What a nanobody needs to grip a VapC protein

The target is virulence associated protein C (VapC) from Cyanophyceae, and the chain used here may be only one domain of it. VapC proteins are best known as the toxin halves of bacterial toxin-antitoxin pairs.

Target sequence: MTYQYLLDTNILSDFIKNPQGRVFRNLARVGSDTVCTSIIVACELSFGAQKRNSPPLSDRIQSILEHITVLPLERPTHQYYGVLRCTLEQQGTPIGPMDLLIAAHALSLNLGSRLKRDKINGTVGRSAPHCPGLS

The site lies mostly on target helices. It mixes greasy residues (Phe15, Phe24, Leu27, Ala28, Ile64) with positively charged ones (Arg25, Arg29), and has His67 and Ile68 at one edge. The binder is a nanobody, numbered sequentially along its chain.

Starting design: QVQLQESGGGLVQAGGSLRLSCAASGRGLNLPEMGWYRQAPGKERELVATIQDNGIIEYADSVRGRFTIARDNAKNTVYLQMNSLNPEDTAVYYCNALNQPPGNPLLKAYWGQGTQVTVSS

Predicted complex (target, then binder):
């Protein structure tokens, strides 16, 4: 299985909130078998579901996570994390620790960290990189 | 499983018109969206037009005002009327349909085989 995109929390949250929206439609077109997400993203979504205490939301999140490949955090993500964190701190643009782990996970797999809305809609415009502070 | 059958491509002179058709068939068809994409040699596949089952339409900027998409929900068929064609419209045109499988929160995309459209000057 060769993945092209690792979906971050923002993209999956938009998909959950807008189940008939543009992200949802464009996920299908890039091929759901070409996308994955991080176990860190699954953690964040599971926390959000618990916090909302909404059975319909929890069921939807679980169903989505059962249909998208959730990848474990493995070597060499730690090496990418170290370099990335140092780079962002030196630039004065730190990001949240979970976003940092997700970005490092995508870099370790040489994947984009989110689906670009422009590209999925067939727009030829170049969107920013998926990780804040790495563009 | 959804199969898409395209027709209507061909050779046409600049300024001319073509009408593409694409019929979907298969079990349990629920098609929230159908559309057309195209790919010129050496370029990425790009959106031309989409139409949702509720009538919402989107066009690429390059074809807005010249192309018209329509669908017949009873026949599960999408059409693309292409007017004022120019050589830059030359491409393989692919039909696309999004299917909502029962019990699956994700849509599944299906693609046609493509039909060649060639616009000569």
């Amino acid at each position: 299985m060769t993945y092209q995109y690792l979906l971050d929390t923002n993209i999956l949250s938009d998909f959950i909130k807008n189940p008939q929206g543009r992200v949802f439609r464009n996920l299908a077109r890039v091929g759901s078998d070409t996308v994955c997400t991080s176990i860190i993203v699954a953690c964040e979504l599971s926390f959000g579901a618990q916090k909302r205490n909404s059975p319909p939301l929890s069921d939807r999140i679980q169903s989505i996570l059962e249909h998208i490949t959730v990848l474990p955090l493995e070597r060499p993500t730690h090496q990418y994390y170290g370099v990335l964190r140092c780079t962002l701190e030196q630039q004065g643009t730190p990001i949240g620790p979970m976003d940092l782990l997700i970005a490092a996970h995508a870099l370790s797999l040489n994947l984009g960290s989110r689906l670009k809305r422009d590209k999925i809609n067939g727009t030829v415009g170049r969107s920013a990189p998926h990780c804040p502070g790495l563009s | 499983q959804v199969q898409l059958q395209e027709s209507g491509g061909g050779l046409v002179q600049a300024g001319g018109s073509l009408r593409l058709s694409c019929a979907a068939s298969g079990r349990g068809l629920n098609l929230p969206e159908m559309g057309w994409y195209r790919q010129a040699p050496g370029k990425e596949r790009e959106l031309v037009a989409t139409i949702q089952d509720n009538g919402i339409i989107e066009y690429a900027d390059s074809v807005r005002g010249r192309f018209t998409i329509a669908r017949d929900n009873a026949k599960n068929t999408v059409y693309l009327q292409m007017n004022s064609l120019n050589p830059e419209d030359t491409a393989v045109y692919y039909c696309n349909a999004l299917n909502q499988p029962p019990g699956n929160p994700l849509l599944k995309a299906y693609w046609g085989q493509g039909t060649q459209v060639t616009v000569s000057s």

In its modelled complex, binder Glu33 in CDR1 forms salt bridges with target Arg25 and Arg29, while the long CDR3 loop supplies most of the other contacts. Nothing here has been measured in a laboratory: the structures are computed, and each effect is called from a prediction model's own rating of the interface. Every mutation is made on the running best, which changes only when a mutant is predicted to do better.

Problem: Asn96 sits in CDR3 of the binder. Does the mutant with tryptophan in place of Asn96 hold on to the target more tightly?

Solution: Seemingly not; its grip is predicted to loosen greatly. Asn96 hydrogen-bonds to target Arg29 in the starting design, whereas the tryptophan mutant has no reliably predicted placement on the target. A likely reason is that a bulky aromatic ring replaces a small polar side chain. The starting design remains the running best.

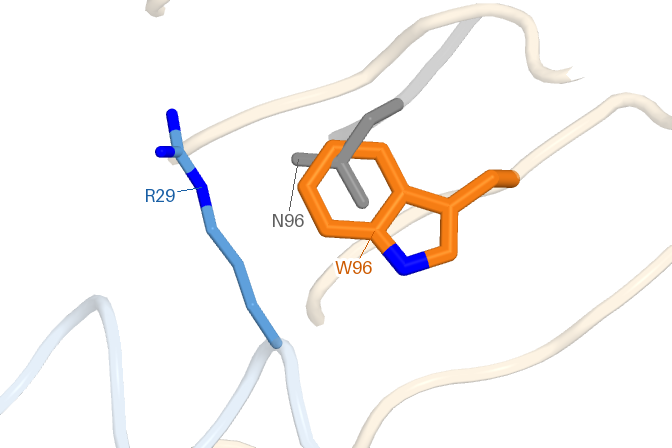
Tryptophan in place of Asn96, near target Arg29, with the old side chain in gray, the new one in orange and the target's residues in blue. Throughout, dashed lines are the polar contacts of just the one model drawn; the text follows the consensus of the predictions, so the two can differ.

Problem: Leu107 is further along CDR3. Is binding impaired by glycine in place of Leu107?

Solution: Not at all; it is predicted to be enhanced. Leu107 rests against target Phe24 and Arg25, while Gly107 only grazes Phe24, Leu27 and Ala28. Elsewhere, binder Pro32 gains contact with Gln20 and Phe24, and Leu98 with Ala28, though Gln52 loses its hydrogen bond to Arg25. Perhaps removing the side chain lets its neighbors settle closer. This mutant becomes the running best.

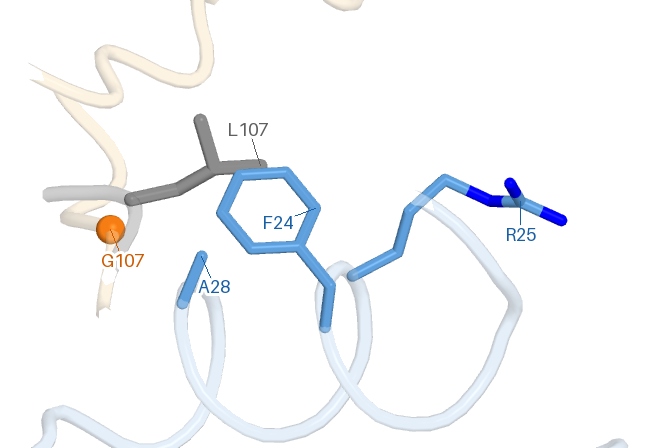
Glycine in place of Leu107, with target Phe24, Arg25 and Ala28.

Problem: Position 107 now holds glycine. Predict the direction in which alanine in place of Gly107 shifts affinity for the target.

Solution: Downward; affinity likely drops by a large margin. Gly107 makes only light contact with Phe24, Leu27 and Ala28, and with alanine the model finds no dependable pose. Alanine adds a single methyl group, yet the larger leucine was accommodated here earlier, so size alone is a poor explanation and the contacts leave the result open. The glycine mutant stays the running best.

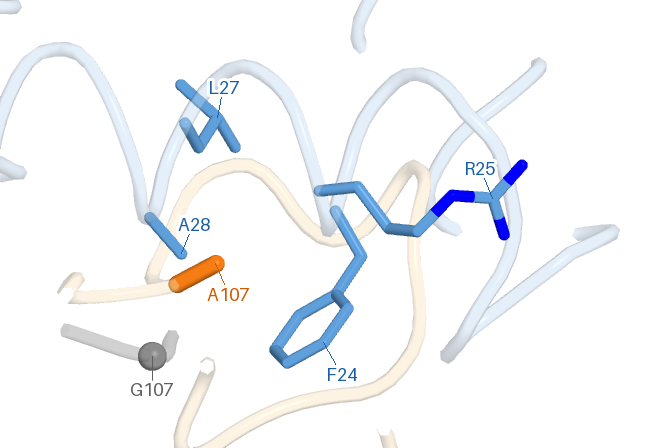
Alanine in place of Gly107, laid onto the earlier design's pose, with target Phe24, Arg25, Leu27 and Ala28.

Problem: Ala109 lies near the end of CDR3. Does the mutant with glutamine in place of Ala109 hold on to the target more tightly?

Solution: Seemingly yes, by prediction. Ala109 pairs backbone to backbone with target Ala28 and touches Arg29. Gln109 still lies against Arg29, although the pairing with Ala28 is no longer seen and binder Asn96 loses its hydrogen bond to Arg29. The longer, polar side chain may simply suit the surroundings of Arg29 better. The glutamine is carried forward in the new running best.

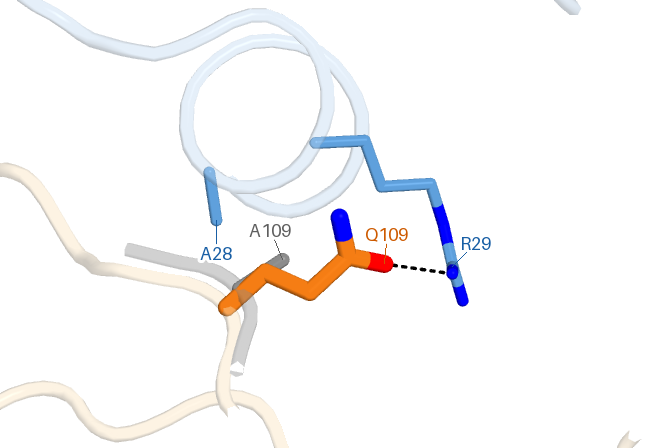
Glutamine in place of Ala109, with target Ala28 and Arg29.

Problem: Pro105 is in the middle of CDR3. Is binding impaired by isoleucine in place of Pro105?

Solution: Yes, it is predicted to be impaired. Pro105 nestles against target Phe15, Ile64 and His67; Ile105 keeps the first two and adds Ser63, but gives up His67. Binder Asn104 also leaves His67, Leu98 leaves Phe24, and Gln100 loses its hydrogen bond to the backbone of Pro19. Both side chains are greasy, so the difference may lie in proline's stiffness. The running best is unchanged.

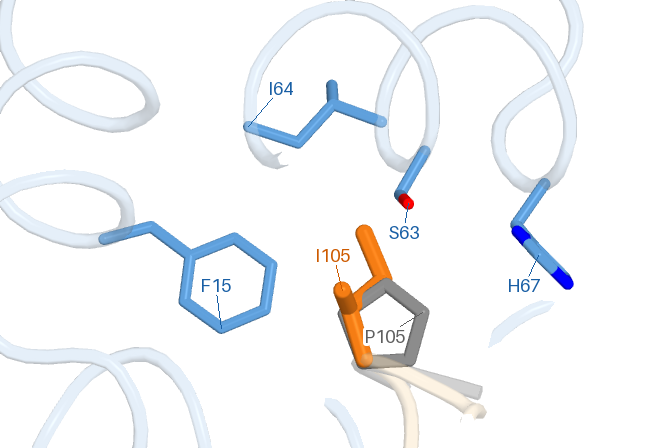
Isoleucine in place of Pro105, with target Phe15, Ser63, Ile64 and His67.

Problem: Leu106 is the next residue in CDR3. Predict the direction in which histidine in place of Leu106 shifts affinity for the target.

Solution: Downward; affinity likely drops sharply. Leu106 is in contact with target Phe15, Ser32, His67 and Ile68, and the histidine mutant gives no trustworthy arrangement of the two proteins. Histidine is more polar than leucine, which probably suits this largely greasy spot less well. The running best keeps Leu106.

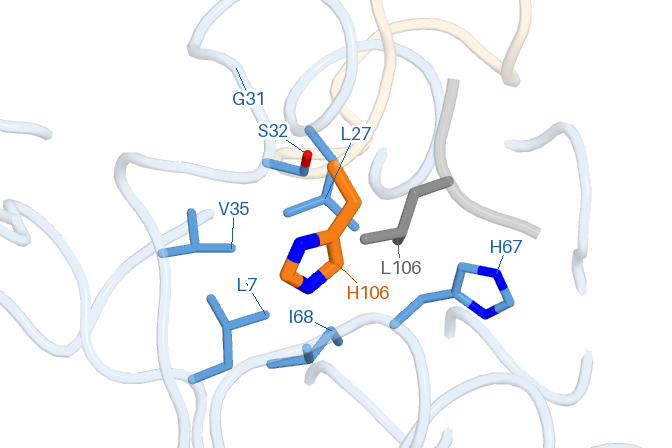
Histidine in place of Leu106, laid onto the earlier design's pose, with target residues including Leu27, Ser32, His67 and Ile68.

Problem: Leu98 is in the early part of CDR3. Does the mutant with tryptophan in place of Leu98 hold on to the target more tightly?

Solution: Seemingly not; its grip is predicted to loosen greatly. Leu98 touches target Phe24, Arg25, Ala28 and Arg29, a cluster that the model no longer places with confidence once tryptophan is present. The much larger ring system may be too big for the space leucine fills. Leu98 stays in the running best.

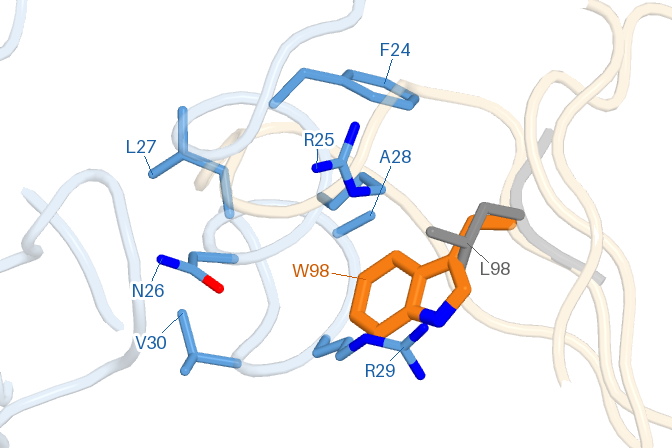
Tryptophan in place of Leu98, laid onto the earlier design's pose, with target residues including Phe24, Arg25, Ala28 and Arg29.

Problem: Asn104 is also in CDR3. Is binding impaired by aspartate in place of Asn104?

Solution: Yes, it is predicted to be impaired. Asn104 lies against target His67, while Asp104 only brushes it. The two side chains are close in size, so the added negative charge is the likelier cause of the weaker contact. The running best keeps Asn104.

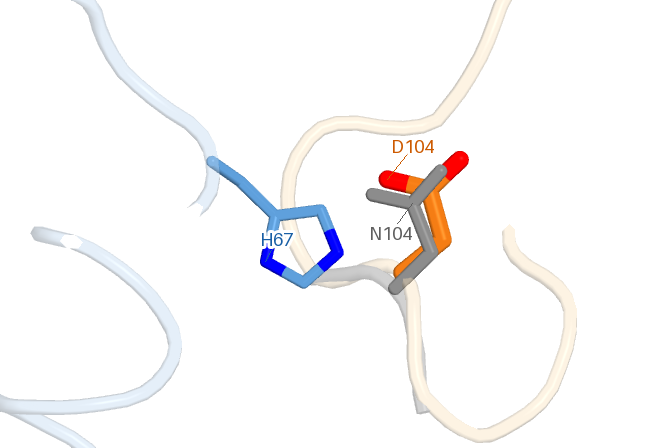
Aspartate in place of Asn104, with target His67.

Problem: Position 98 is tried again. Predict the direction in which arginine in place of Leu98 shifts affinity for the target.

Solution: Downward; affinity likely falls a long way. Leucine's contacts with Phe24, Arg25, Ala28 and Arg29 give way to a mutant without a credible pose. Arginine brings a positive charge next to two target arginines, so repulsion is a reasonable suspect. The running best does not change.

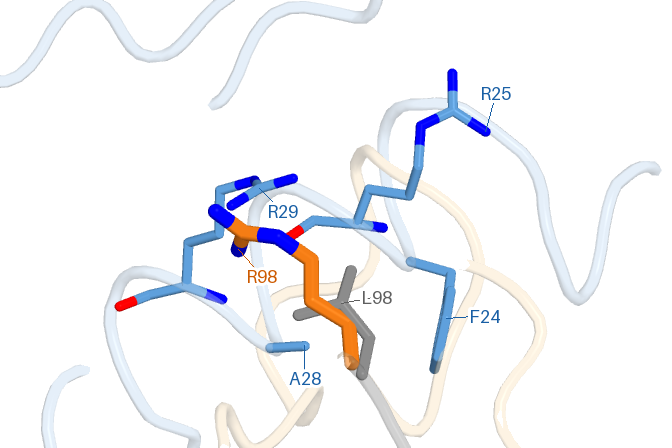
Arginine in place of Leu98, laid onto the earlier design's pose, with target Phe24, Arg25, Ala28 and Arg29.

Problem: Gln100 sits in CDR3, facing a target loop. Does the mutant with tryptophan in place of Gln100 hold on to the target more tightly?

Solution: Seemingly not; its grip is predicted to loosen. Gln100 hydrogen-bonds to target Gln20 and to the backbone of Pro19, and touches Phe24. Trp100 covers all three residues but forms neither hydrogen bond. Gln52 regains its bond to Arg25, while Pro32 leaves Gln20 and Leu98 leaves Phe24. Here added surface apparently does not repay the lost polar contacts. Gln100 stays.

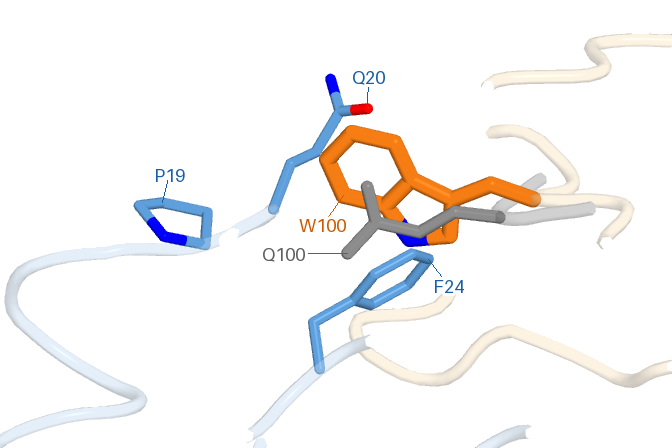
Tryptophan in place of Gln100, with target Pro19, Gln20 and Phe24.

Problem: Position 106 returns. Is binding impaired by glutamate in place of Leu106?

Solution: Yes, severely impaired, according to the prediction. Leu106 sits against Phe15, Ser32, His67 and Ile68, and with glutamate no firm pose emerges. A negative charge is probably costly beside Phe15 and Ile68. The running best still has Leu106.

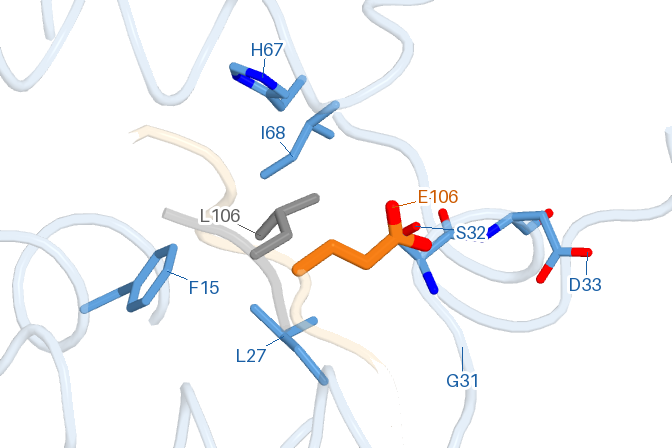
Glutamate in place of Leu106, laid onto the earlier design's pose, with target residues including Phe15, Leu27, Ser32, His67 and Ile68.

Problem: Gln52 belongs to CDR2. Predict the direction in which tyrosine in place of Gln52 shifts affinity for the target.

Solution: Downward; affinity likely drops by a large margin. Gln52 merely skims target Arg25 in the running best, yet the tyrosine mutant has no convincing pose. Tyrosine's bulk may disturb the fit, but so slight a starting contact does not really explain so large an effect. Gln52 is kept.

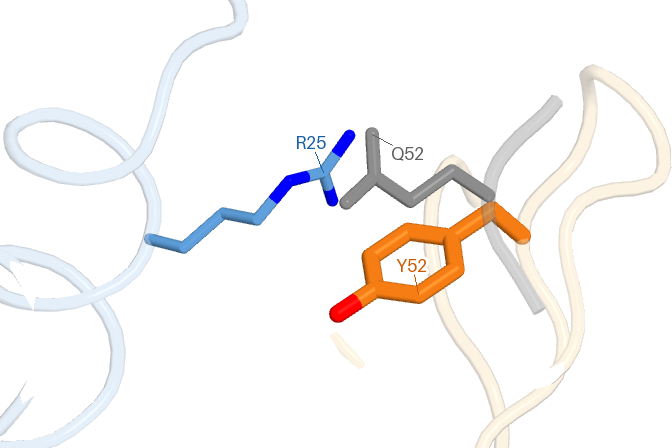
Tyrosine in place of Gln52, with target Arg25.

Problem: Alanine at position 107 is tested once more, now with Gln109 present. Does the mutant with alanine in place of Gly107 hold on to the target more tightly?

Solution: Seemingly not; its grip is again predicted to loosen greatly. Gly107 lightly touches Phe24 and Ala28, and alanine once more leaves the model without a sure placement. Gln109 does not rescue this mutation, and the contacts still do not say why. Gly107 remains.

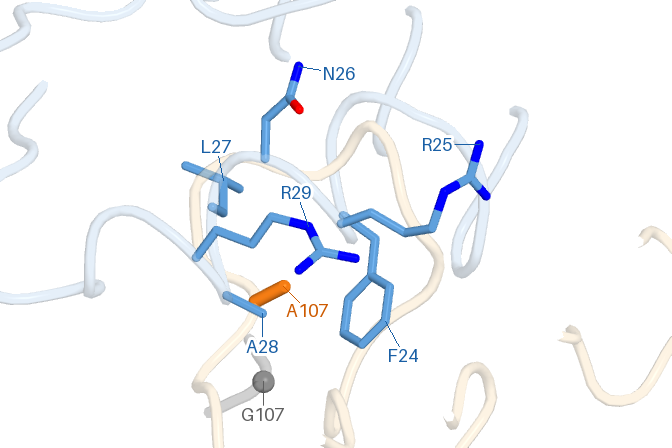
Alanine in place of Gly107, laid onto the earlier design's pose, with target residues including Phe24, Leu27, Ala28 and Arg29.

Problem: Another side chain is placed at position 98. Is binding impaired by lysine in place of Leu98?

Solution: Yes, strongly impaired, by prediction. The leucine's contacts with Phe24, Arg25, Ala28 and Arg29 are replaced by an uncertain complex. Like arginine, lysine is positively charged, which fits the idea of repulsion from Arg25 and Arg29. The running best holds on to Leu98.

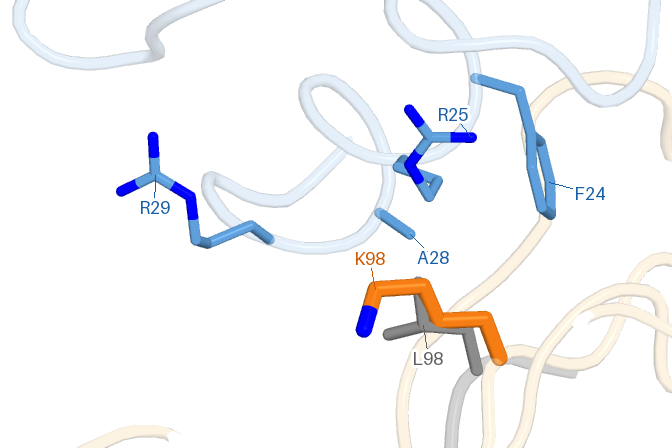
Lysine in place of Leu98, with target Phe24, Arg25, Ala28 and Arg29.

Problem: Glu33 is the acidic residue in CDR1. Predict the direction in which aspartate in place of Glu33 shifts affinity for the target.

Solution: Downward; affinity likely drops. Asp33 keeps the salt bridges with Arg25 and Arg29, and Gln52 regains its hydrogen bond to Arg25, but Pro105 loses Phe15. Aspartate is shorter, so it may support the same charges less comfortably; the contacts explain little more. Glu33 stays.

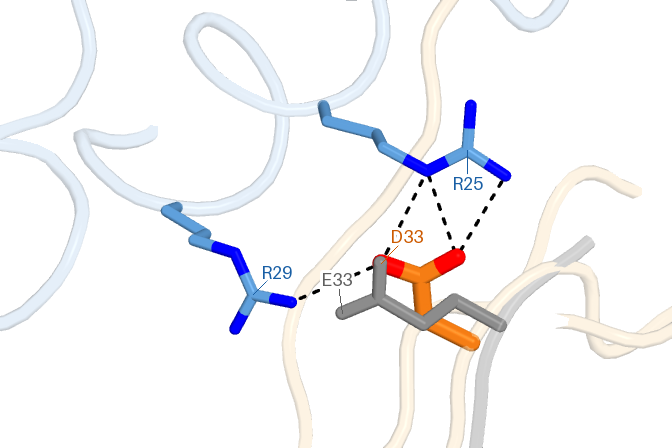
Aspartate in place of Glu33, with target Arg25 and Arg29.

Problem: Position 98 comes up again. Does the mutant with phenylalanine in place of Leu98 hold on to the target more tightly?

Solution: Seemingly not; its grip is predicted to loosen. Phe98 touches the same four residues as leucine, Phe24, Arg25, Ala28 and Arg29, but Glu33 loses its salt bridge with Arg29. The larger ring may crowd that pairing. Leu98 is retained.

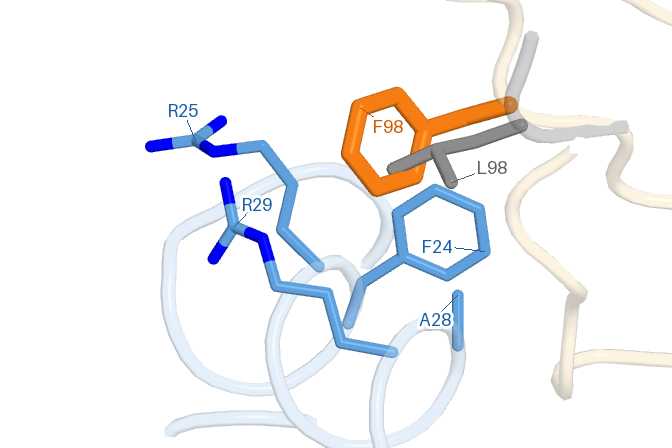
Phenylalanine in place of Leu98, with target Phe24, Arg25, Ala28 and Arg29.

Problem: Position 106 has one more candidate. Is binding impaired by phenylalanine in place of Leu106?

Solution: Not at all; it is predicted to be enhanced. Phe106 keeps leucine's contacts with Phe15, Ser32, His67 and Ile68 and adds Leu27 and Ile64. Leu98 loses Phe24, and Gln100 its bond to the backbone of Pro19. A larger greasy ring plausibly fills this spot better. This mutant is the new running best.

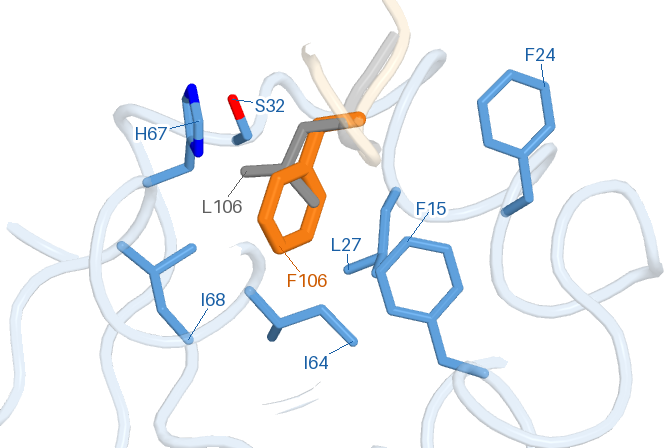
Phenylalanine in place of Leu106, with target residues including Phe15, Leu27, Ser32, Ile64, His67 and Ile68.

Problem: With Phe106 in place, position 98 is varied again. Predict the direction in which proline in place of Leu98 shifts affinity for the target.

Solution: Downward; affinity likely drops steeply. Leu98 now touches Arg25 and Ala28, and the proline mutant yields no secure pose. Proline is greasy too, but rigid, and may not let the loop take the shape it needs. The running best stands.

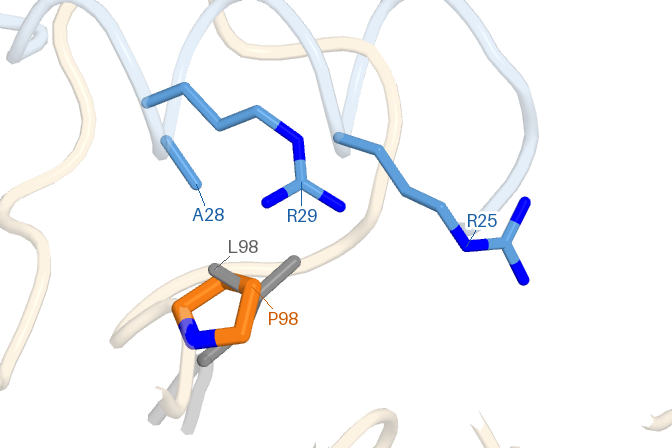
Proline in place of Leu98, laid onto the earlier design's pose, with target Arg25, Ala28 and Arg29.

The overall best is therefore the design with Phe106, Gly107 and Gln109, predicted to be far better than the starting one.

Final design: QVQLQESGGGLVQAGGSLRLSCAASGRGLNLPEMGWYRQAPGKERELVATIQDNGIIEYADSVRGRFTIARDNAKNTVYLQMNSLNPEDTAVYYCNALNQPPGNPFGKQYWGQGTQVTVSS

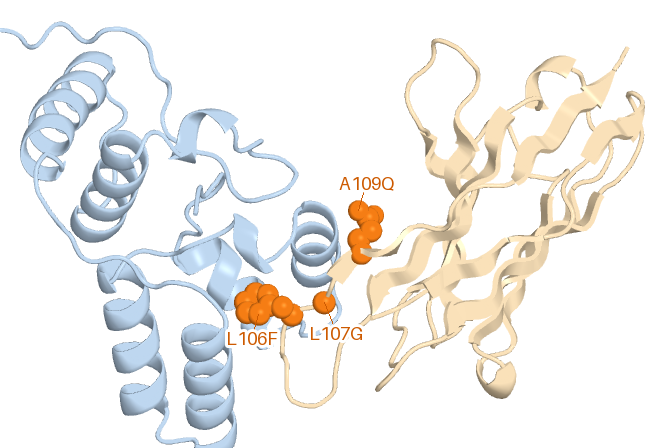
The whole final complex, with the target in pale blue, the binder in pale orange and the side chains that differ from the start as orange spheres.

What does this target want from a binder? The predictions favor a large greasy side chain at position 106, set among Phe15, Leu27, Ile64 and Ile68: phenylalanine improves on leucine, while histidine and glutamate fail. They favor leucine at 98, since bigger, positively charged and rigid replacements all do worse. They favor an acid at 33 to face Arg25 and Arg29, with glutamate ahead of aspartate. Polar Gln100 and Asn104 serve better than the tryptophan and aspartate tried there, and Pro105 better than isoleucine. Glutamine at 109, beside Arg29, improves on alanine. Glycine at 107 is favored over both leucine and alanine, for reasons the contacts do not settle. Tryptophan at 96 and tyrosine at 52 are best avoided, though each position was tested only once. Above all, the predictions advise against positive charge near the two arginines and against polar or charged groups in the greasy spot around Phe15.